Q: What surface of the target does this antibody Fv cover?

A: A patch of the protein with UniProt accession Q58428, mostly loops, with a few helix and strand residues. All complexes here are models, and the binding outcomes are predicted from them rather than measured.

Q: The target sequence is: SGGKDINYIEVNYEIKKGSLFPPGFVDCNENISYNDEVVLIKDDTFLGIGRALMSGFEMKKAKHGALVNIRNVKS

The starting binder is: VH: QITLKESGPTLVKPTQTLTLTCSFSGFSLTTSGMGVGWIRQPPGKALEWLALIDYDDKKIHTTSLKTRLTISKDTSKNQVVLTMTNMDPVDTATYYCAREYYDWYSGSGYFDYWGQGTTVTVSS VL: ELVLTQPPSVSAAPGQKVTISCSGSSSNIELNHVSWYQQLPGTAPKLLIYDNNKRPSGIPDRFSGSKSGTSATLGITGLQTGDEADYYCGTMDSIRKGYVFGGGTELTVL

Structure prediction before any mutation:
Amino acid sequence: SGGKDINYIEVNYEIKKGSLFPPGFVDCNENISYNDEVVLIKDDTFLGIGRALMSGFEMKKAKHGALVNIRNVKS
Amino acid sequence: QITLKESGPTLVKPTQTLTLTCSFSGFSLTTSGMGVGWIRQPPGKALEWLALIDYDDKKIHTTSLKTRLTISKDTSKNQVVLTMTNMDPVDTATYYCAREYYDWYSGSGYFDYWGQGTTVTVSS
Amino acid sequence: ELVLTQPPSVSAAPGQKVTISCSGSSSNIELNHVSWYQQLPGTAPKLLIYDNNKRPSGIPDRFSGSKSGTSATLGITGLQTGDEADYYCGTMDSIRKGYVFGGGTELTVL
């Protein structure tokens, strides 16, 4: 049971500022809400911070459109 | 050469169901990234996107009309069918089908080839 | 009412430049890709610009696109009478989970 209280989004690539689109999305906390601050991770490594454009539940189903506004990327 | 053509009735009475078929050639809805969308345009007014179906059978519909719209495909015939229930005079428009190209890596989606449109009038 | 706002009309003389704006929000123009469509009188729309600023094959480079924040702009230089048309911006909207089009802009070449 790995229920996390953190608004995480797991991605499959090294991110840049801008948009996260469905092909780069792996998994997330389903309880994320629109406009929540989210933490982007890859292989348990923190990559940056963004704002959710939909719920985590909706992100898992999405095939089109930006999911997250990536605002800060760790250098 | 990629082409799309809309077919169906040109006159529909209020409350009836409209069924439109998009027949296309030059591409297949088995190809990754391909989709077909429907867009309408009332006389003298703006374009309004209605629905889309893609190669992976993903269907999306404009929220305001979702309960009235059904979209399906027959991949072997290169056809997409739009059904719209409970037609009303305000639904009078030219209906277009168009190919959607969706780039998996960039998340880019746009309508690069359009049919010539079919005009549907809803009147008693 | 409209998700994407365009001026209803613009005009300019042959040979001049015109720009057409498209205003939206973060859920559409800012964070998704913008496309532009030309609709000549009595015809179907035709893709003019995709991915904010790219031209399909066959579209001359006097057509250009750009995007800044929640606004996108179509630029047309060297105006010709054949450019008289309606122009629409379009994009995916992440909140509405579908495509949205602007209200259209009628270009008149005087």
């Amino acid at each position: 049971s790995g229920g996390k209280d953190i608004n995480y989004i797991e991605v499959n690539y090294e991110i840049k500022k801008g948009s996260l689109f469905p092909p780069g999305f792996v998994d997330c906390n389903e309880n994320i809400s629109y406009n929540d601050e989210v933490v982007l991770i890859k292989d348990d490594t923190f990559l940056g911070i963004g704002r959710a454009l939909m719920s985590g539940f909706e992100m898992k189903k999405a095939k089109h459109g930006a999911l997250v506004n990536i605002r800060n990327v760790k250098s | 050469q990629i082409t799309l053509k809309e077919s169906g009735p040109t006159l529909v009475k209020p409350t009836q169901t409209l069924t439109l078929t998009c027949s296309f050639s030059g591409f297949s809805l088995t190809t990754s990234g391909m989709g077909v969308g429907w867009i309408r345009q009332p006389p003298g007014k703006a374009l309004e996107w209605l629905a889309l179906i893609d190669y992976d059978d993903k269907k999306i519909h404009t929220t305001s009309l979702k309960t009235r719209l059904t979209i399906s495909k027959d991949t072997s015939k290169n056809q997409v069918v739009l059904t719209m229930t409970n037609m009303d005079p305000v639904d009078t428009a030219t209906y277009y089908c168009a190919r959607e190209y969706y780039d998996w890596y960039s998340g880019s989606g746009y309508f690069d080839y359009w049919g010539q449109g079919t005009t549907v009038t809803v009147s008693s | 009412e409209l998700v994407l706002t365009q001026p209803p009309s613009v005009s300019a003389a042959p040979g001049q430049k015109v720009t057409i704006s498209c205003s939206g929000s973060s859920s559409n123009i800012e964070l998704n890709h913008v496309s532009w469509y030309q609709q000549l009188p009595g015809t179907a729309p035709k893709l003019l610009i995709y991915d904010n600023n790219k031209r399909p094959s066959g579209i001359p480079d006097r057509f250009s696109g750009s995007k800044s924040g929640t606004s996108a702009t179509l630029g047309i230089t060297g105006l010709q009478t054949g450019d008289e048309a309606d122009y629409y911006c379009g994009t995916m909207d992440s909140i509405r989970k579908g495509y949205v089009f602007g209200g259209g802009t009628e270009l008149t070449v005087l």

How are residues named?

A: H: and L: mark the binder's heavy and light chains, and target residues have no prefix. Numbering runs sequentially along each chain. Each variant is built on, and compared with, the working design, the best so far.

Q: L:H33 rests against F21, and L:K97 forms a salt bridge with E58. Is L:H33W/L:K97N a good or bad idea for binding?

A: A slightly bad one, by prediction. No reliable pose emerges, so contacts cannot explain the drop.

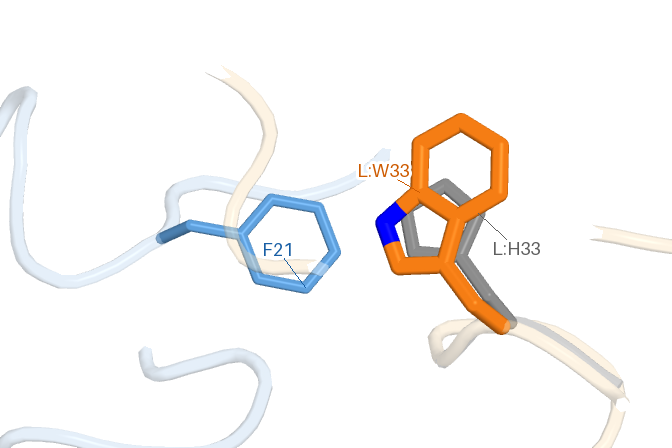
L:H33W beside F21, with the old side chain gray, the new one orange and the target blue. Throughout, dashed lines are the polar contacts of just the one model drawn; only those that persist from model to model count as bonds in the text.

Q: H:Y102 lies against H64, while H:S106 grazes F21. Which way does H:Y102D/H:S106W shift affinity?

A: Downward, the prediction says. The pose is uncertain, and neither swap can be blamed alone.

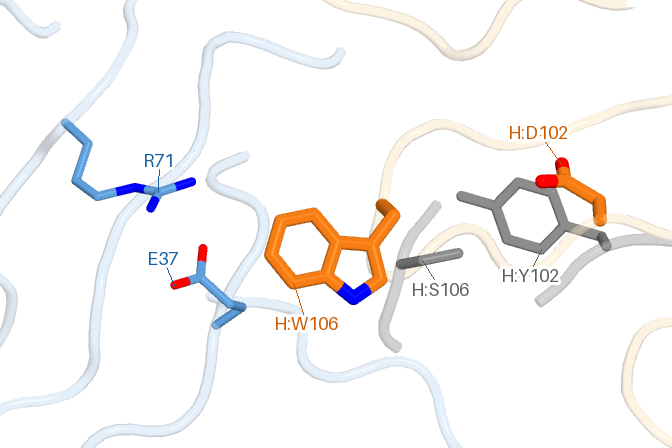
H:Y102D/H:S106W with E37 and R71, the old binder overlaid on the new pose.

Q: L:N32 touches G65 and hydrogen-bonds to the A66 backbone. Is L:N32Q a gain, a loss or neutral?

A: A predicted loss. There is no dependable pose, but glutamine's extra carbon may carry the amide past its backbone partner.

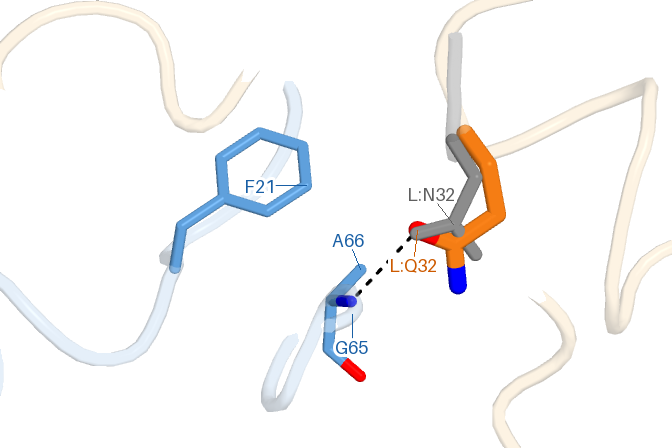
L:N32Q with F21, G65 and A66.

Q: H:G109 has no consistent target contact, and L:H33 meets F21. Does H:G109S/L:H33Y help or harm?

A: It helps predicted binding, and both swaps enter the working design. The tyrosine lies against F21, and the serine brushes H64. Elsewhere, K63 gains a hydrogen bond from H:Y55 and packing from H:Y102, while L:N32 leaves G65. Tyrosine may suit the aromatic F21 better, though neither swap is isolated.

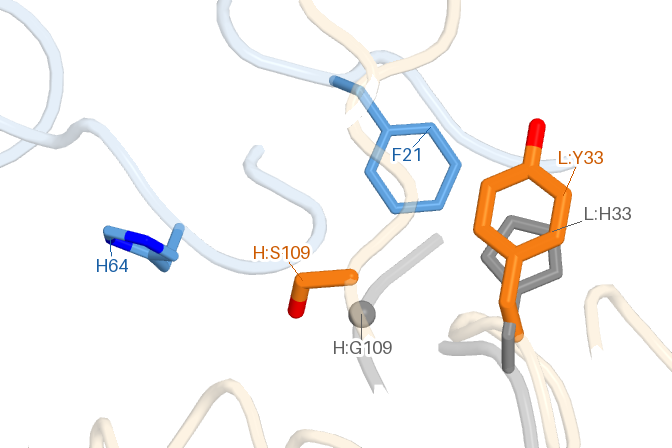
H:G109S/L:H33Y with F21 and H64.

Q: L:N32 still bonds to the A66 backbone. What is the verdict on L:N32Q in this setting?

A: Severely detrimental in the model. Again the pose is unresolved, but the repeated loss suggests that asparagine's shorter reach matters.

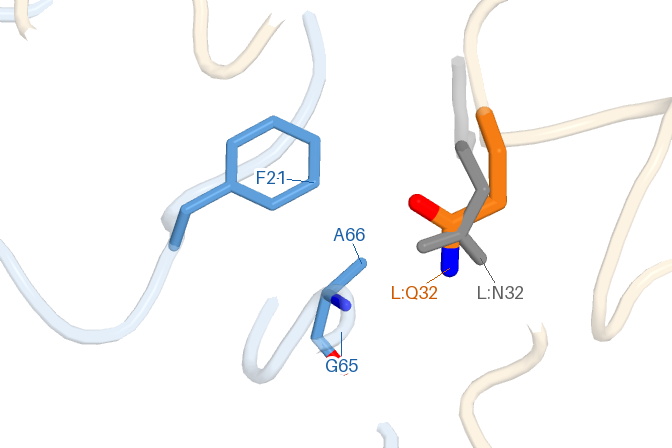
L:N32Q alongside F21, G65 and A66.

Q: H:D56, in CDR-H2, forms a salt bridge with K63. Is H:D56E a good or bad idea?

A: Neither, really. Predicted binding holds steady, and the working design keeps aspartate. Glutamate preserves the bridge, although the H:Y55 bond to K63 goes. The flexible lysine can probably meet either acid.

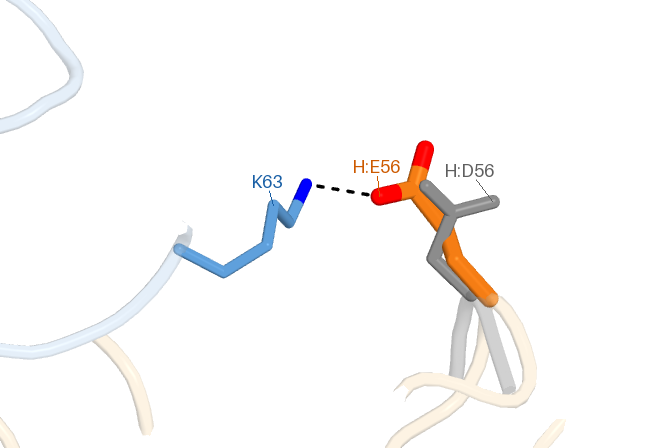
H:D56E beside K63.

Q: H:Y102 bonds to the K63 backbone and leans on K63 and H64, while H:S109 skims H64. Where does H:Y102H/H:S109G move affinity?

A: Hardly anywhere, as computed, so neither swap is kept. Neither new residue holds a steady contact, and the binder sits differently, so this says little about the tyrosine's worth in the original pose.

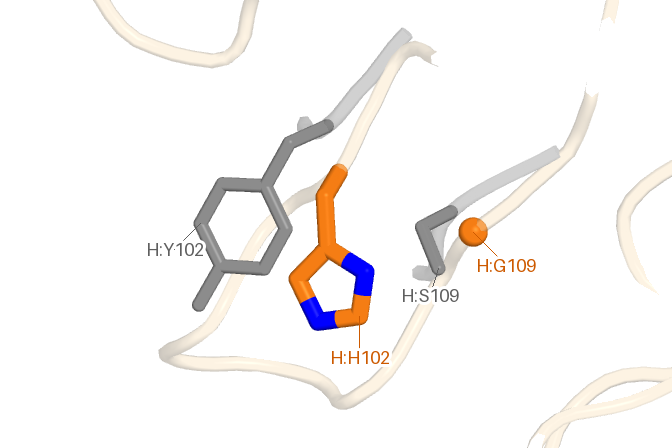
H:Y102H/H:S109G, the old binder overlaid on the new pose, with no target residue close enough to draw.

Q: H:G107 lightly touches F21 and P23, as H:S109 does H64. Is H:G107S/H:S109G a gain, a loss or neutral?

A: A large predicted loss, with no trustworthy pose. CDR-H3 may need the smallness or flexibility of H:G107, but the paired swap leaves that open.

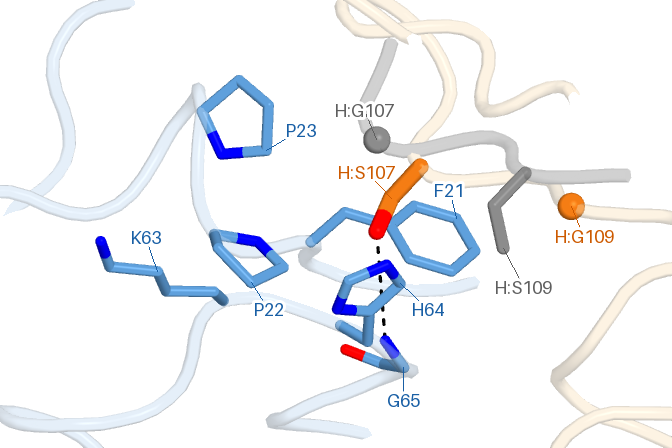
H:G107S/H:S109G with F21, P22, P23, K63, H64 and G65.

Q: H:K58, in CDR-H2, lies along K63. Does H:K58F help or harm?

A: It helps greatly in the prediction and joins the working design. Phenylalanine covers both K63 and H64, although H:Y55 loses its bond to K63. The ring probably adds packing while removing a positive charge from beside the target's lysine.

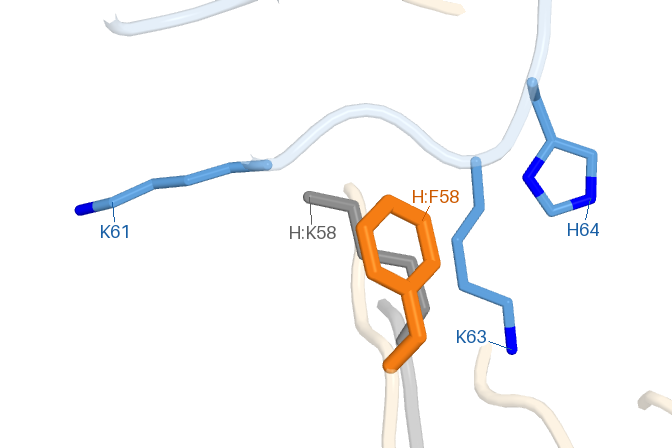
H:K58F with K61, K63 and H64.

Q: H:L52 just reaches H64, and L:N32 bonds to the A66 backbone. Your verdict on H:L52H/L:N32K?

A: Strongly detrimental to predicted binding. No firm pose shows why. It fits the earlier losses on replacing L:N32, though H:L52H may contribute.

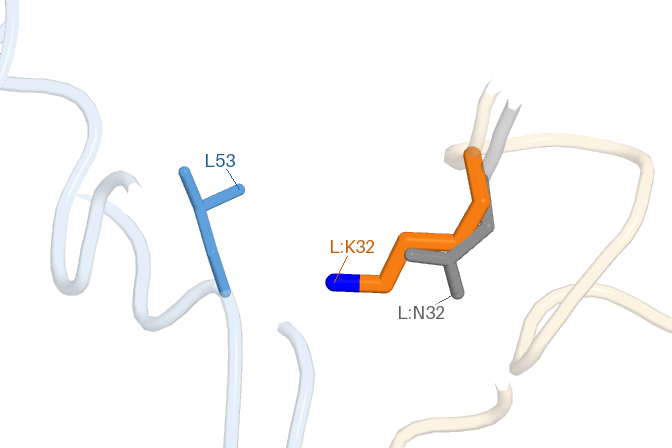
L:N32K with L53, the old binder overlaid on the new pose.

Q: H:W104 grazes P23 and K63, while L:M92, in CDR-L3, sits against H64 and G65. Is H:W104S/L:M92Y a good or bad idea?

A: A very good one. Predicted affinity rises sharply, and both swaps are carried forward. The serine still grazes P23, and the tyrosine meets H64 and G65, so the contacts explain little. A rigid ring may fit that loop better, shedding a barely used tryptophan may help, or both.

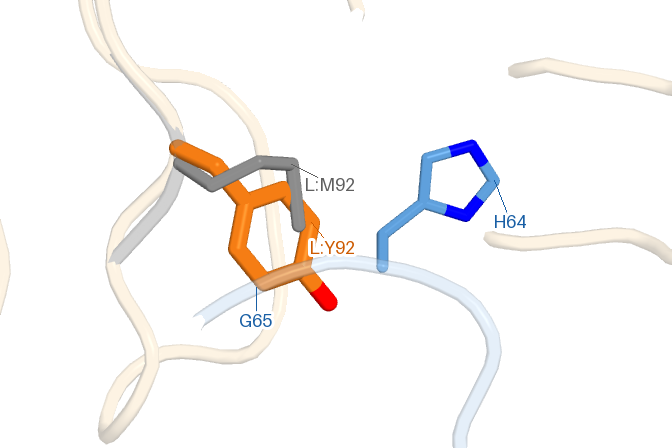
L:M92Y with H64 and G65.

Q: H:S104 brushes P23. L:L31 nestles against L53 and N69, with a backbone hydrogen bond to S19. Which way does H:S104Q/L:L31D shift affinity?

A: Steeply downward in the model. Yet glutamine still brushes P23, and aspartate keeps leucine's contacts while adding hydrogen bonds to S19 and N69. Those bonds may not repay the cost of stripping water from a charge beside the nonpolar L53, though the glutamine could share the blame.

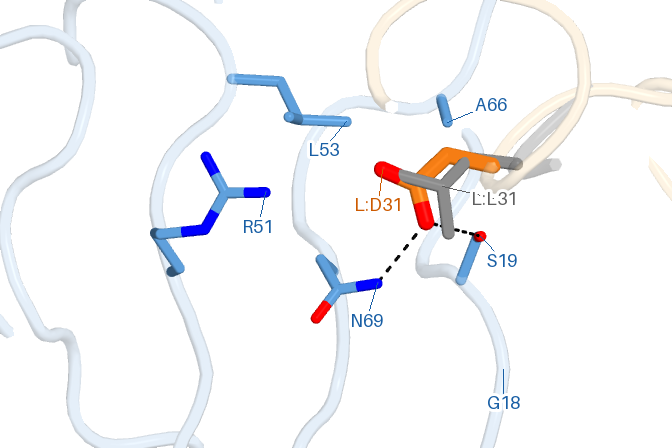
L:L31D with G18, S19, R51, L53, A66 and N69.

Q: H:F58 covers K63 and H64, and H:G107 skims F21 and P23. Does H:F58S/H:G107L help or harm?

A: It harms predicted binding badly. Serine touches K63 but not H64, and leucine presses on F21 and P23. H:Y102 trades its K63 contacts for P23, and H:D54 loses a salt bridge with K63. Removing the ring, crowding CDR-H3 or both may loosen the hold on that lysine.

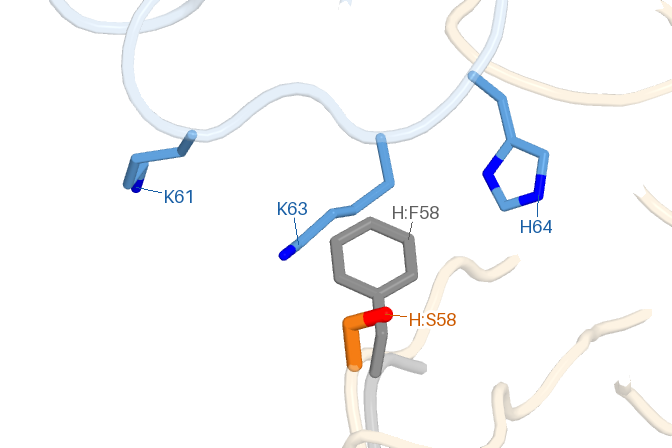
H:F58S with K61, K63 and H64.

Q: H:D54 pairs with K63, while L:S94 touches L53 and bonds to the A66 backbone. What is the verdict on H:D54Q/L:S94M?

A: Highly detrimental, as computed. Glutamine exchanges the salt bridge for a hydrogen bond to H64. Methionine lies against L53, G65 and A66 without the backbone bond. H:I60 and L:Y99 gain contact with H64, but L:I95 leaves Y34, and L:K97 stops packing against E58. The added contacts apparently cannot replace those lost.

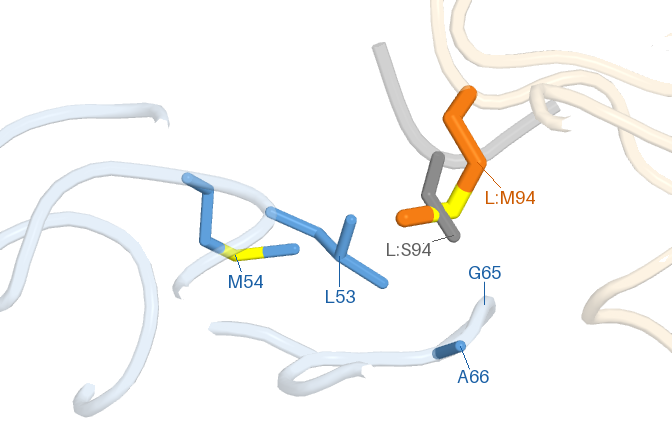
L:S94M with L53, M54, G65 and A66.

Q: Which design ranks highest overall?

A: The one carrying H:K58F/H:W104S/H:G109S/L:H33Y/L:M92Y. It is predicted to bind far better than the start, with a confidently modelled interface.

Its sequence is: VH: QITLKESGPTLVKPTQTLTLTCSFSGFSLTTSGMGVGWIRQPPGKALEWLALIDYDDFKIHTTSLKTRLTISKDTSKNQVVLTMTNMDPVDTATYYCAREYYDSYSGSSYFDYWGQGTTVTVSS VL: ELVLTQPPSVSAAPGQKVTISCSGSSSNIELNYVSWYQQLPGTAPKLLIYDNNKRPSGIPDRFSGSKSGTSATLGITGLQTGDEADYYCGTYDSIRKGYVFGGGTELTVL

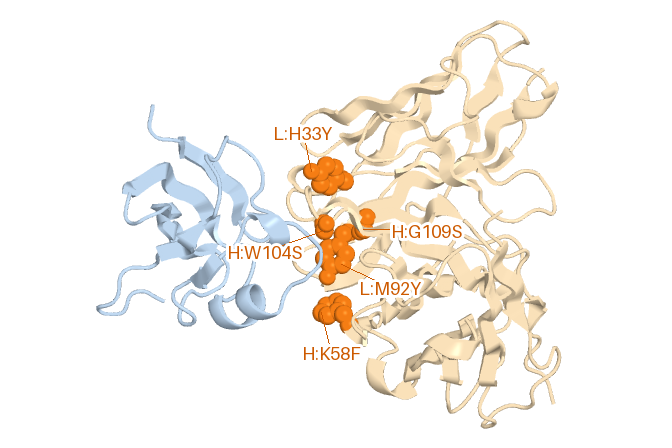
The whole final complex, with the target pale blue, the binder pale orange and side chains that differ from the start as orange spheres.

Q: What does this target want from a binder?

A: The predictions favor surrounding the loop from K63 to A66. K63 takes acidic partners at H:D54 and H:D56, with glutamate tolerated at the latter, and H64 takes a hydrogen bond from H:E100. Aromatic rings at H:F58, H:Y102 and L:Y92 cover the loop, although only the phenylalanine's benefit is shown by a single swap. Short polar side chains at L:N32 and L:S94 bond to the A66 backbone.

Around that core, the models favor nonpolar packing by L:L31 on L53, L:Y33 on F21 and L:I95 on Y34, plus a positive L:K97 opposite E58. They argue most directly against lengthening L:N32 or returning H:F58 to lysine. Paired swaps also caution against a charge at L:L31, anything larger at H:G107, and trading salt bridges or backbone hydrogen bonds for extra bulk.